# A nanobody against a DUF4351 domain-containing protein

Our target was a DUF4351 domain-containing protein from the Bacteroidota/Chlorobiota group.

Target sequence: MGDNQFWITLQHFEEVQTMPYITSFERNAIQRGHTEGLQQGLQQGLQQGLRKSILTLLMFRFGVLTEAVTEKISAIHSAEQLEQVMALALKSESLEAFVSQLPNT

Starting nanobody, numbered sequentially along the chain: QVQLVESGGGLVQAGGSLRLSCAASGSISGIWLMGWYRQAPGKQRELVAAIFDDGMKLYADSVKGRFTISRDNAKNTVYLQMNSLKPGDTAVYYCNLQDLVGPNLTDYWGQGTQVTVSS

Backbone model:
């Protein structure tokens, strides 16, 4: 009985969140990290959402990813570190600069 | 446990086309990334194209406009259509599935298929 109300509420929430008061790229990046973590309440969901966002941003900005880079990102399990890596991916001027500043694991 | 079965590689002239397939068997969690890496001799293995579980696609700049990744959800199969092939595309192509959920991340790799583009 409550499942139908949950799905109807979730669908309505998603429609409101797509309104164009900020750029759709910025909205999508923020919503994926927050929504995936909040919906499940699991640290793992937030980590996976952040990894997806980091990979997308790196490919968009630099046009290339190597197995070495994707392996390093996969090895980061702290949401706090992944948020720091997201900020690094935004500010780095090259993939080489980004890689040189990744934490060792 | 997931197994990946690749097909579609071979020898082709420059300017030609090939289509790679990768079928995944077994159970996968709700968030994943599936696609293709390639490795030429003496080089690092690089991501070529990938598709997320929600359908978002990634392409390396070197293949944009020439390669297209697509998915058949009913068959758990990902395809890479490779058009306008160049000798620089010569490599072993590996299907990869990255499970992005859970504390123990699991990567699955295919056996690799050779693509050779002759001039």
């Amino acid at each position: 009985m409550g499942d139908n109300q949950f799905w109807i509420t979730l669908q309505h929430f998603e429609e409101v969140q797509t309104m164009p008061y900020i750029t759709s790229f910025e909205r999508n990046a923020i919503q994926r990290g927050h929504t995936e973590g909040l919906q499940q309440g699991l640290q793992q969901g937030l980590q996976q959402g952040l990894r997806k966002s980091i990979l997308t941003l790196l490919m968009f900005r630099f046009g290339v990813l190597t197995e070495a880079v994707t392996e390093k990102i996969s090895a980061i399990h702290s949401a706090e570190q992944l948020e720091q890596v997201m900020a690094l991916a935004l500010k780095s001027e090259s993939l080489e600069a980004f890689v040189s500043q990744l934490p060792n694991t | 446990q997931v197994q990946l079965v690749e097909s579609g590689g071979g020898l082709v002239q420059a300017g030609g086309s090939l289509r790679l397939s990768c079928a995944a068997s077994g159970s996968i969690s709700g968030i994943w990334l599936m696609g293709w890496y390639r490795q030429a001799p003496g080089k690092q293995r690089e991501l070529v194209a990938a598709i997320f579980d929600d359908g978002m696609k990634l392409y390396a700049d070197s293949v944009k406009g020439r390669f297209t990744i697509s998915r058949d959800n009913a068959k758990n199969t990902v395809y890479l259509q490779m058009n306008s092939l160049k000798p620089g595309d010569t490599a072993v192509y590996y299907c990869n599935l990255q499970d992005l959920v859970g504390p123990n991340l699991t990567d699955y790799w295919g056996q690799g298929t050779q693509v050779t583009v002759s001039s």

Every structure and binding effect I describe was computed, not measured.

## 1. F52M in CDR2

The F52M variant's predicted grip on the target was looser than before. In our baseline, the best design so far, F52 packed against the target's K52. With methionine, no reliable pose emerged. A lysine has a long hydrocarbon stem, and a flat ring may have covered it better than a flexible chain could.

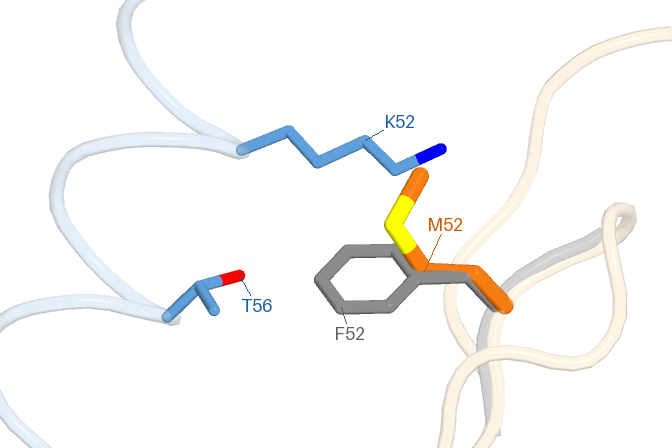
F52M on the baseline's pose, with the old side chain gray, the new one orange and target K52 and T56 blue. Each close-up shows one of several predicted models, with close polar atoms joined by dashes; some don't hold up in repeat predictions, and the text doesn't count them.

## 2. F52H in CDR2

The binder was altered by F52H, and its modelled grip loosened. Histidine kept a ring in the position facing target K52, but a smaller, more polar one, and the complex could not be placed with confidence. Apparently a ring alone was not enough.

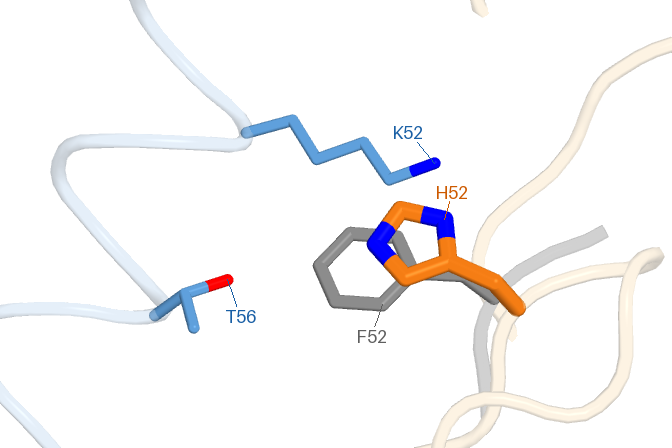
F52H laid onto the baseline's pose, beside target K52 and T56.

## 3. F52L in CDR2

When introduced into this binder, F52L impaired predicted binding. Leucine offered target K52 a hydrophobic surface without the flat face, and its pose was uncertain too. I took this to suggest that phenylalanine's size and shape mattered along with its greasiness.

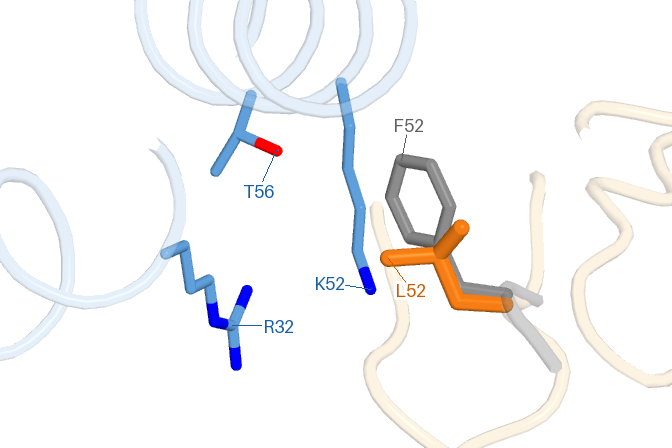
F52L on the baseline's pose, with target R32, K52 and T56.

## 4. D54F in CDR2

My guess, from the prediction, was that D54F weakened binding. Two residues along the loop, the binder's D54 formed a salt bridge with that same target K52. Phenylalanine had no charge to offer the lysine's tip, which may be why no dependable pose appeared.

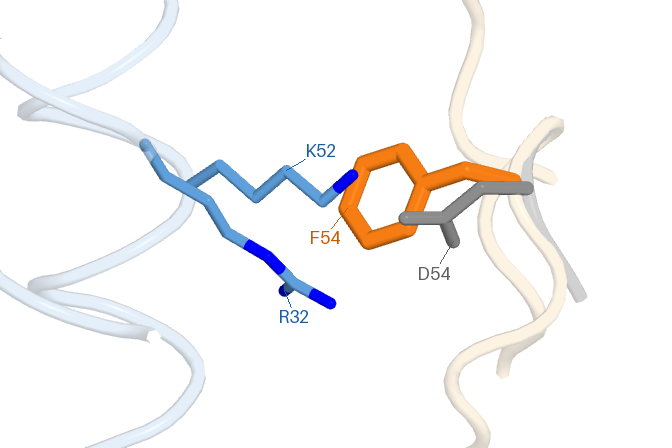
D54F overlaid on the baseline's pose, near target R32 and K52.

## 5. G102L in CDR3

G102L likely made the nanobody a looser binder than the baseline, according to the model. G102 only grazed the target's Q44 and Q48, and the leucine variant had no trustworthy pose. So faint a contact explained little, though leucine could have crowded the site or restricted the loop's bend.

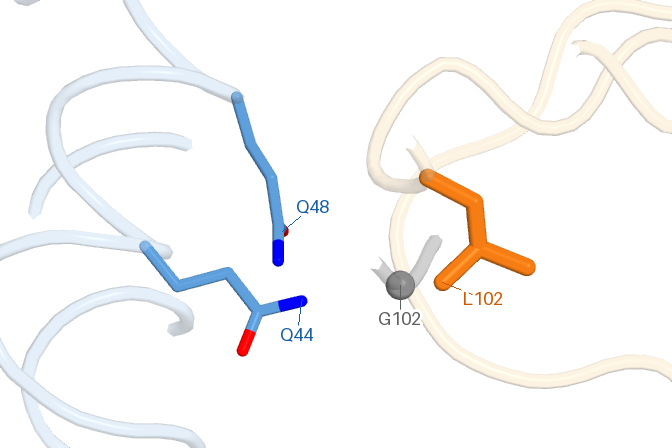
G102L, shown with target Q44 and Q48.

## 6. D54W in CDR2

Next came D54W, and predicted affinity worsened. Tryptophan can lie against a lysine, but it could not reproduce the salt bridge between D54 and target K52. The pose was unresolved, and it seemed that extra aromatic surface was a poor trade for the charge.

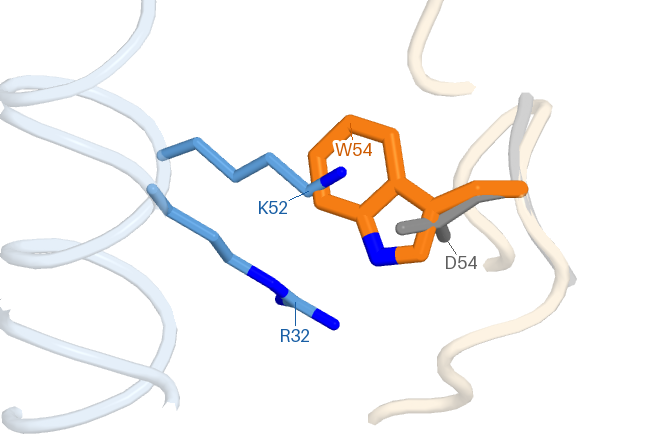
D54W on the baseline's pose, alongside target R32 and K52.

## 7. F52T in CDR2

The F52T variant's computed grip was looser than the baseline's. Threonine, short and partly polar, had little with which to replace the ring's packing on target K52, and the model settled on no clear arrangement. Like the other replacements here, it lacked a broad nonpolar face.

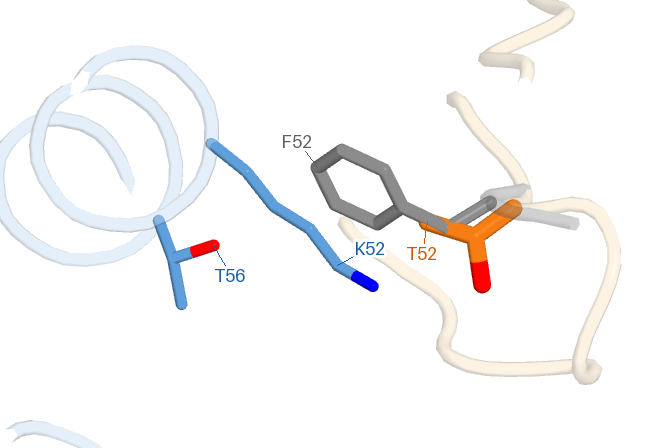
F52T superimposed on the baseline's pose, with target K52 and T56.

## 8. L58Q in CDR2

We changed the binder by L58Q, and its predicted hold slackened. L58 rested on T56, in the same target helix as K52. Glutamine left the pose in doubt. My reading was that this spot preferred a nonpolar partner, since a buried amide needs hydrogen bonds to make up for the water it sheds.

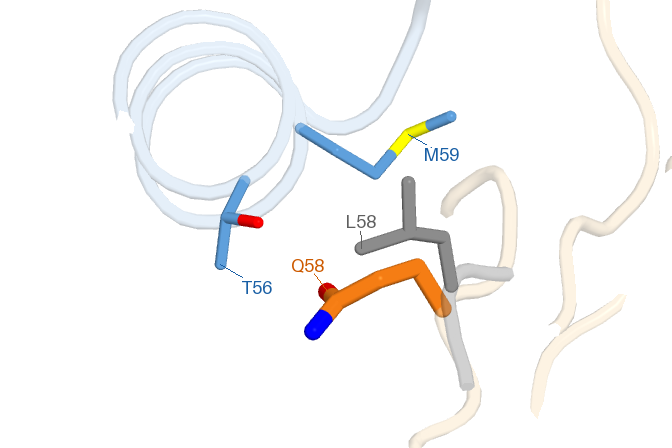
L58Q on the baseline's pose, next to target T56 and M59.

## 9. L58N in CDR2

Introducing L58N impaired modelled binding to the target. Asparagine is close to leucine in size and branching, yet it gave no convincing pose. That pointed to polarity, more than to glutamine's extra length, as the trouble where L58 had packed on target T56.

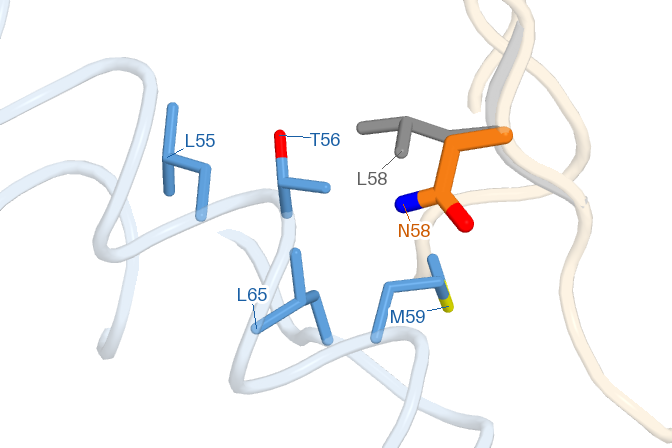
L58N laid onto the baseline's pose, among target L55, T56, M59 and L65.

## 10. Q98S in CDR3

Going by the prediction, my guess was that Q98S strengthened binding. Q98 had hydrogen-bonded to target S74, whereas serine made no lasting contact with the target. Elsewhere, the binder's L100 gained packing on target K52. Perhaps the smaller side chain let the loop settle differently, and that was worth more than the hydrogen bond. This candidate became the baseline.

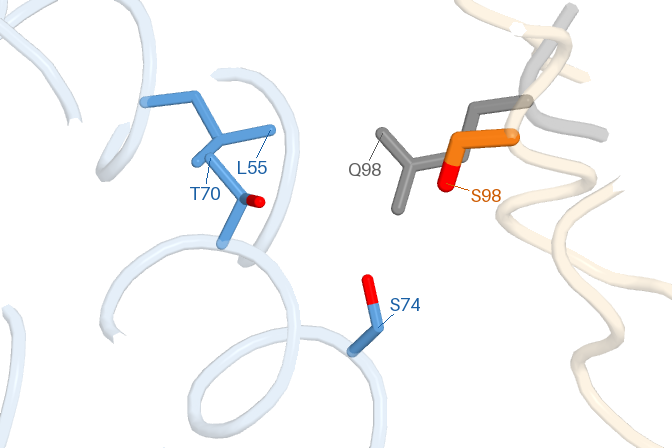
Q98S, shown with target L55, T70 and S74.

## 11. F52L in CDR2, with S98 present

On the new baseline, F52L was predicted to make a far looser binder. F52 still packed on target K52, and leucine again yielded no reliable pose. The change in CDR3 had evidently not made the ring dispensable.

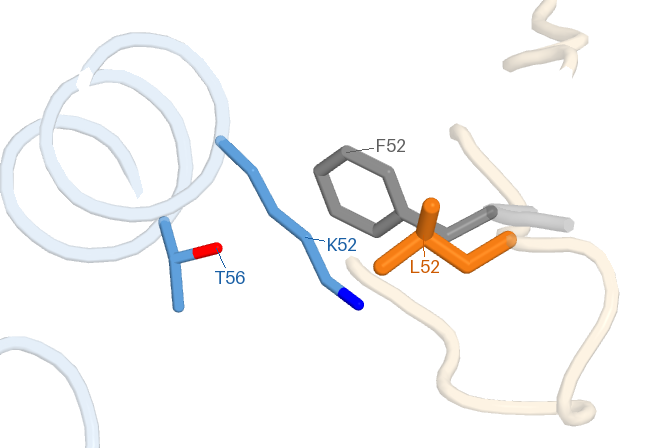
F52L on the Q98S baseline's pose, beside target K52 and T56.

## 12. M56P in CDR2

We tried M56P, and computed affinity fell. M56 only brushed target R32, K52 and T56, so its contacts hardly accounted for the uncertain pose that followed. Proline constrains the backbone and removes its amide hydrogen, so it may have distorted the loop carrying the binder's F52, D54 and L58.

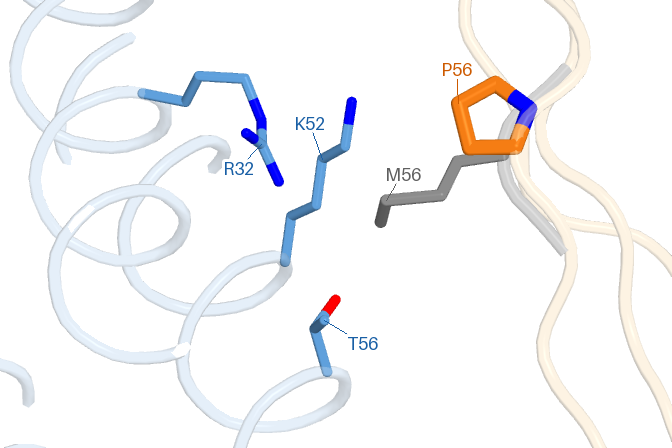
M56P overlaid on the baseline's pose, with target R32, K52 and T56.

## 13. D54I in CDR2

The D54I variant's predicted grip was looser than before. In this baseline, D54 paired with target K52 but also sat near the like charge of target E36. Isoleucine removed the acid behind both interactions, and no firm pose was found. I inferred that the salt bridge outweighed any repulsion.

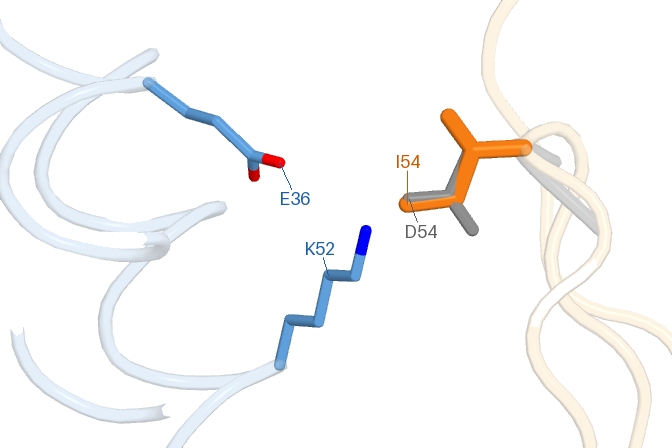
D54I on the baseline's pose, near target E36 and K52.

## 14. L105I in CDR3

The binder was altered by L105I, which loosened its modelled grip. L105 packed against target R51, and the isoleucine variant could not be positioned reliably. These side chains have identical atoms, but isoleucine branches closer to the backbone. That shape may have suited either the arginine's stem or the loop less well.

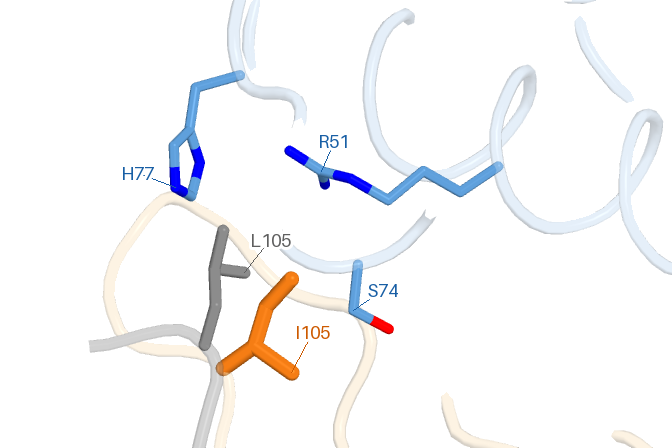
L105I, shown with target R51, S74 and H77.

## 15. L100N in CDR3

When introduced into this binder, L100N greatly improved predicted binding. L100 had packed on target K52 and made a backbone hydrogen bond with target R51. Asparagine merely skimmed target Q48, so its own contacts did not explain the gain.

But the pose shifted. The binder's W32, in CDR1, now packed on target Q48 and K52, and its M56 on target K52. Meanwhile its I31 and V101 lost their packing on target Q48, and its L58 came away from target M59. Giving up the leucine may have allowed a better fit around the lysine. We carried L100N forward with Q98S.

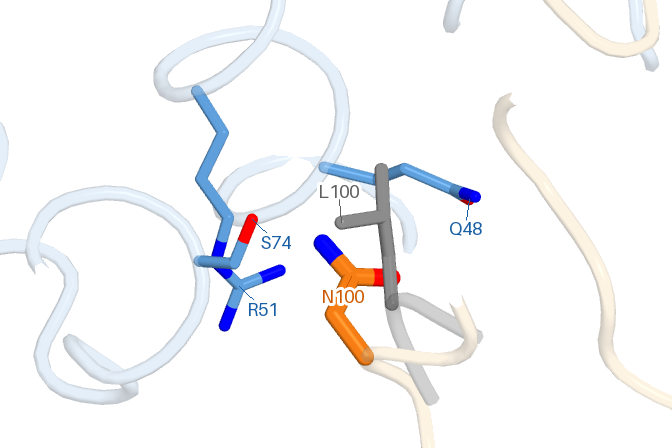
L100N with target Q48, R51 and S74, the earlier binder laid onto the new pose.

## 16. P103G in CDR3

My guess from the model was that P103G strengthened binding. Proline had only grazed target H77, and glycine lay lightly against target Q44, Q47, Q48 and R51. The gains showed up in its neighbors: the binder's G102 made a backbone hydrogen bond with target Q44, and its L105 packed on target Q48. A freer backbone plausibly let the loop follow the helix. P103G joined the baseline.

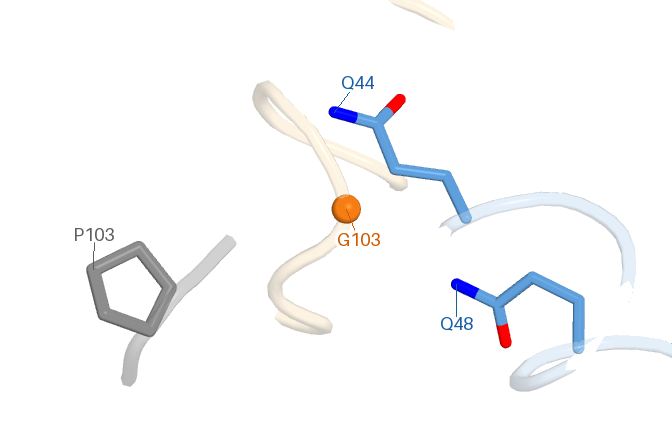
P103G with target Q44 and Q48, the earlier binder laid onto the new pose.

## 17. G102D in CDR3

G102D likely left the binder neither tighter nor looser, by the model's estimate. Glycine and aspartate made the same backbone hydrogen bond with target Q44, a contact that needs no particular side chain. Aspartate was tolerated where leucine had not been, though in a different version of the loop. The baseline kept G102.

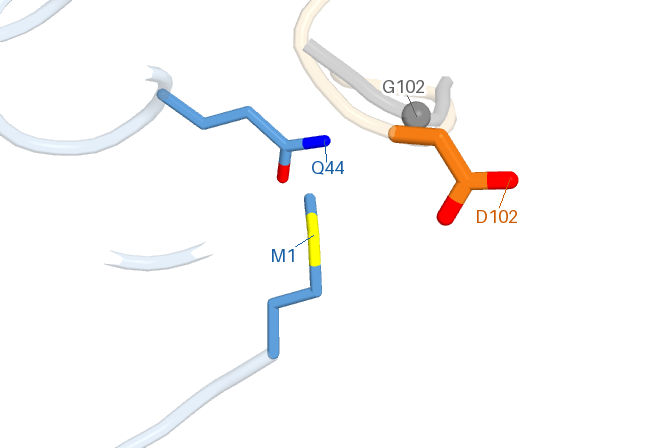
G102D, shown with target M1 and Q44.

## 18. L58K in CDR2

Next was L58K, and predicted affinity worsened sharply. L58 had been packing on target L55 and T56. In a different pose, lysine hydrogen-bonded to the backbone of target F60 and packed on target F60 and G63. Those contacts apparently did not compensate. As with the two amides, a polar group seemed ill suited to the leucine's patch.

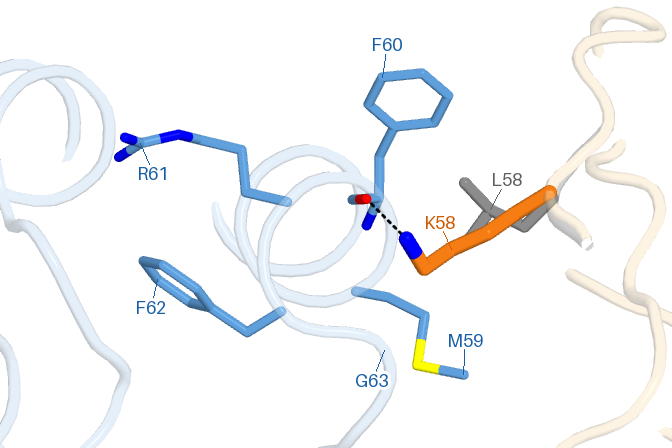
L58K with target M59, F60, R61, F62 and G63, the earlier binder laid onto the new pose.

## 19. D54S in CDR2

The D54S variant's computed grip was far looser than the baseline's. Serine was small and polar but could not keep the salt bridge to target K52, and its pose was unreliable. Bulk therefore could not explain every loss at this position. What all the replacements lacked was the negative charge.

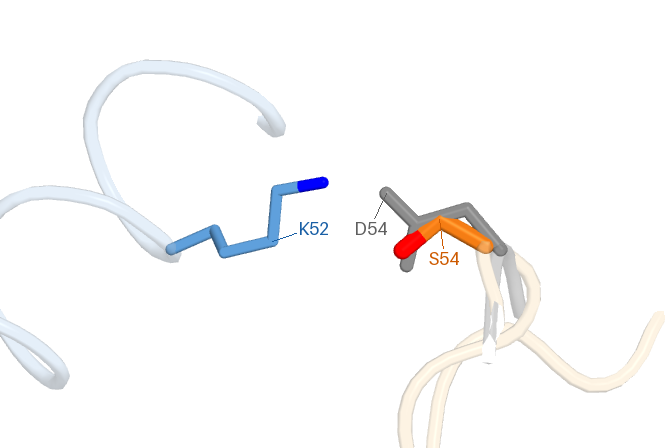
D54S laid onto the baseline's pose, beside target K52.

## What this target wants from a binder

The best design carried Q98S, L100N and P103G, all in CDR3. It was predicted to bind far better than the start, with a confidently modelled interface.

Final sequence: QVQLVESGGGLVQAGGSLRLSCAASGSISGIWLMGWYRQAPGKQRELVAAIFDDGMKLYADSVKGRFTISRDNAKNTVYLQMNSLKPGDTAVYYCNLSDNVGGNLTDYWGQGTQVTVSS

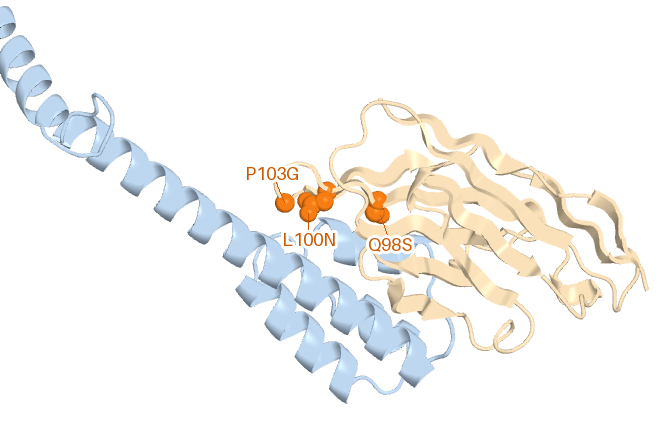
The final complex, with the target pale blue, the binder pale orange and the side chains changed from the start as orange spheres.

The predictions favored a binder that surrounded target K52, with W32, F52 and M56 packing against it and D54 supplying the opposite charge. They favored phenylalanine at binder position 52, aspartate at 54 and a nonpolar leucine at 58, where it rested on target L55 and T56.

In CDR3, they favored serine at 98, asparagine at 100 and glycine at 103, apparently for how these let other residues sit. Leucine was preferred to isoleucine at 105, and finally packed on target Q48, R51 and S74. The binder's G102 backbone hydrogen-bonded to target Q44, and its N104 to target H77.

The framework supplied the rest, although no swap tested it. The binder's Y37, R45 and W109 gathered around target E67, with R45 forming a salt bridge. Its L47 packed on target M59 and L65, and its R45, L47 and D61 made backbone hydrogen bonds with target E67, L65 and G63, respectively.

What the predictions disfavored in the binder was shrinking the ring at 52, neutralizing 54, putting proline at 56, making 58 polar or charged and, at least in the starting loop, placing leucine at 102.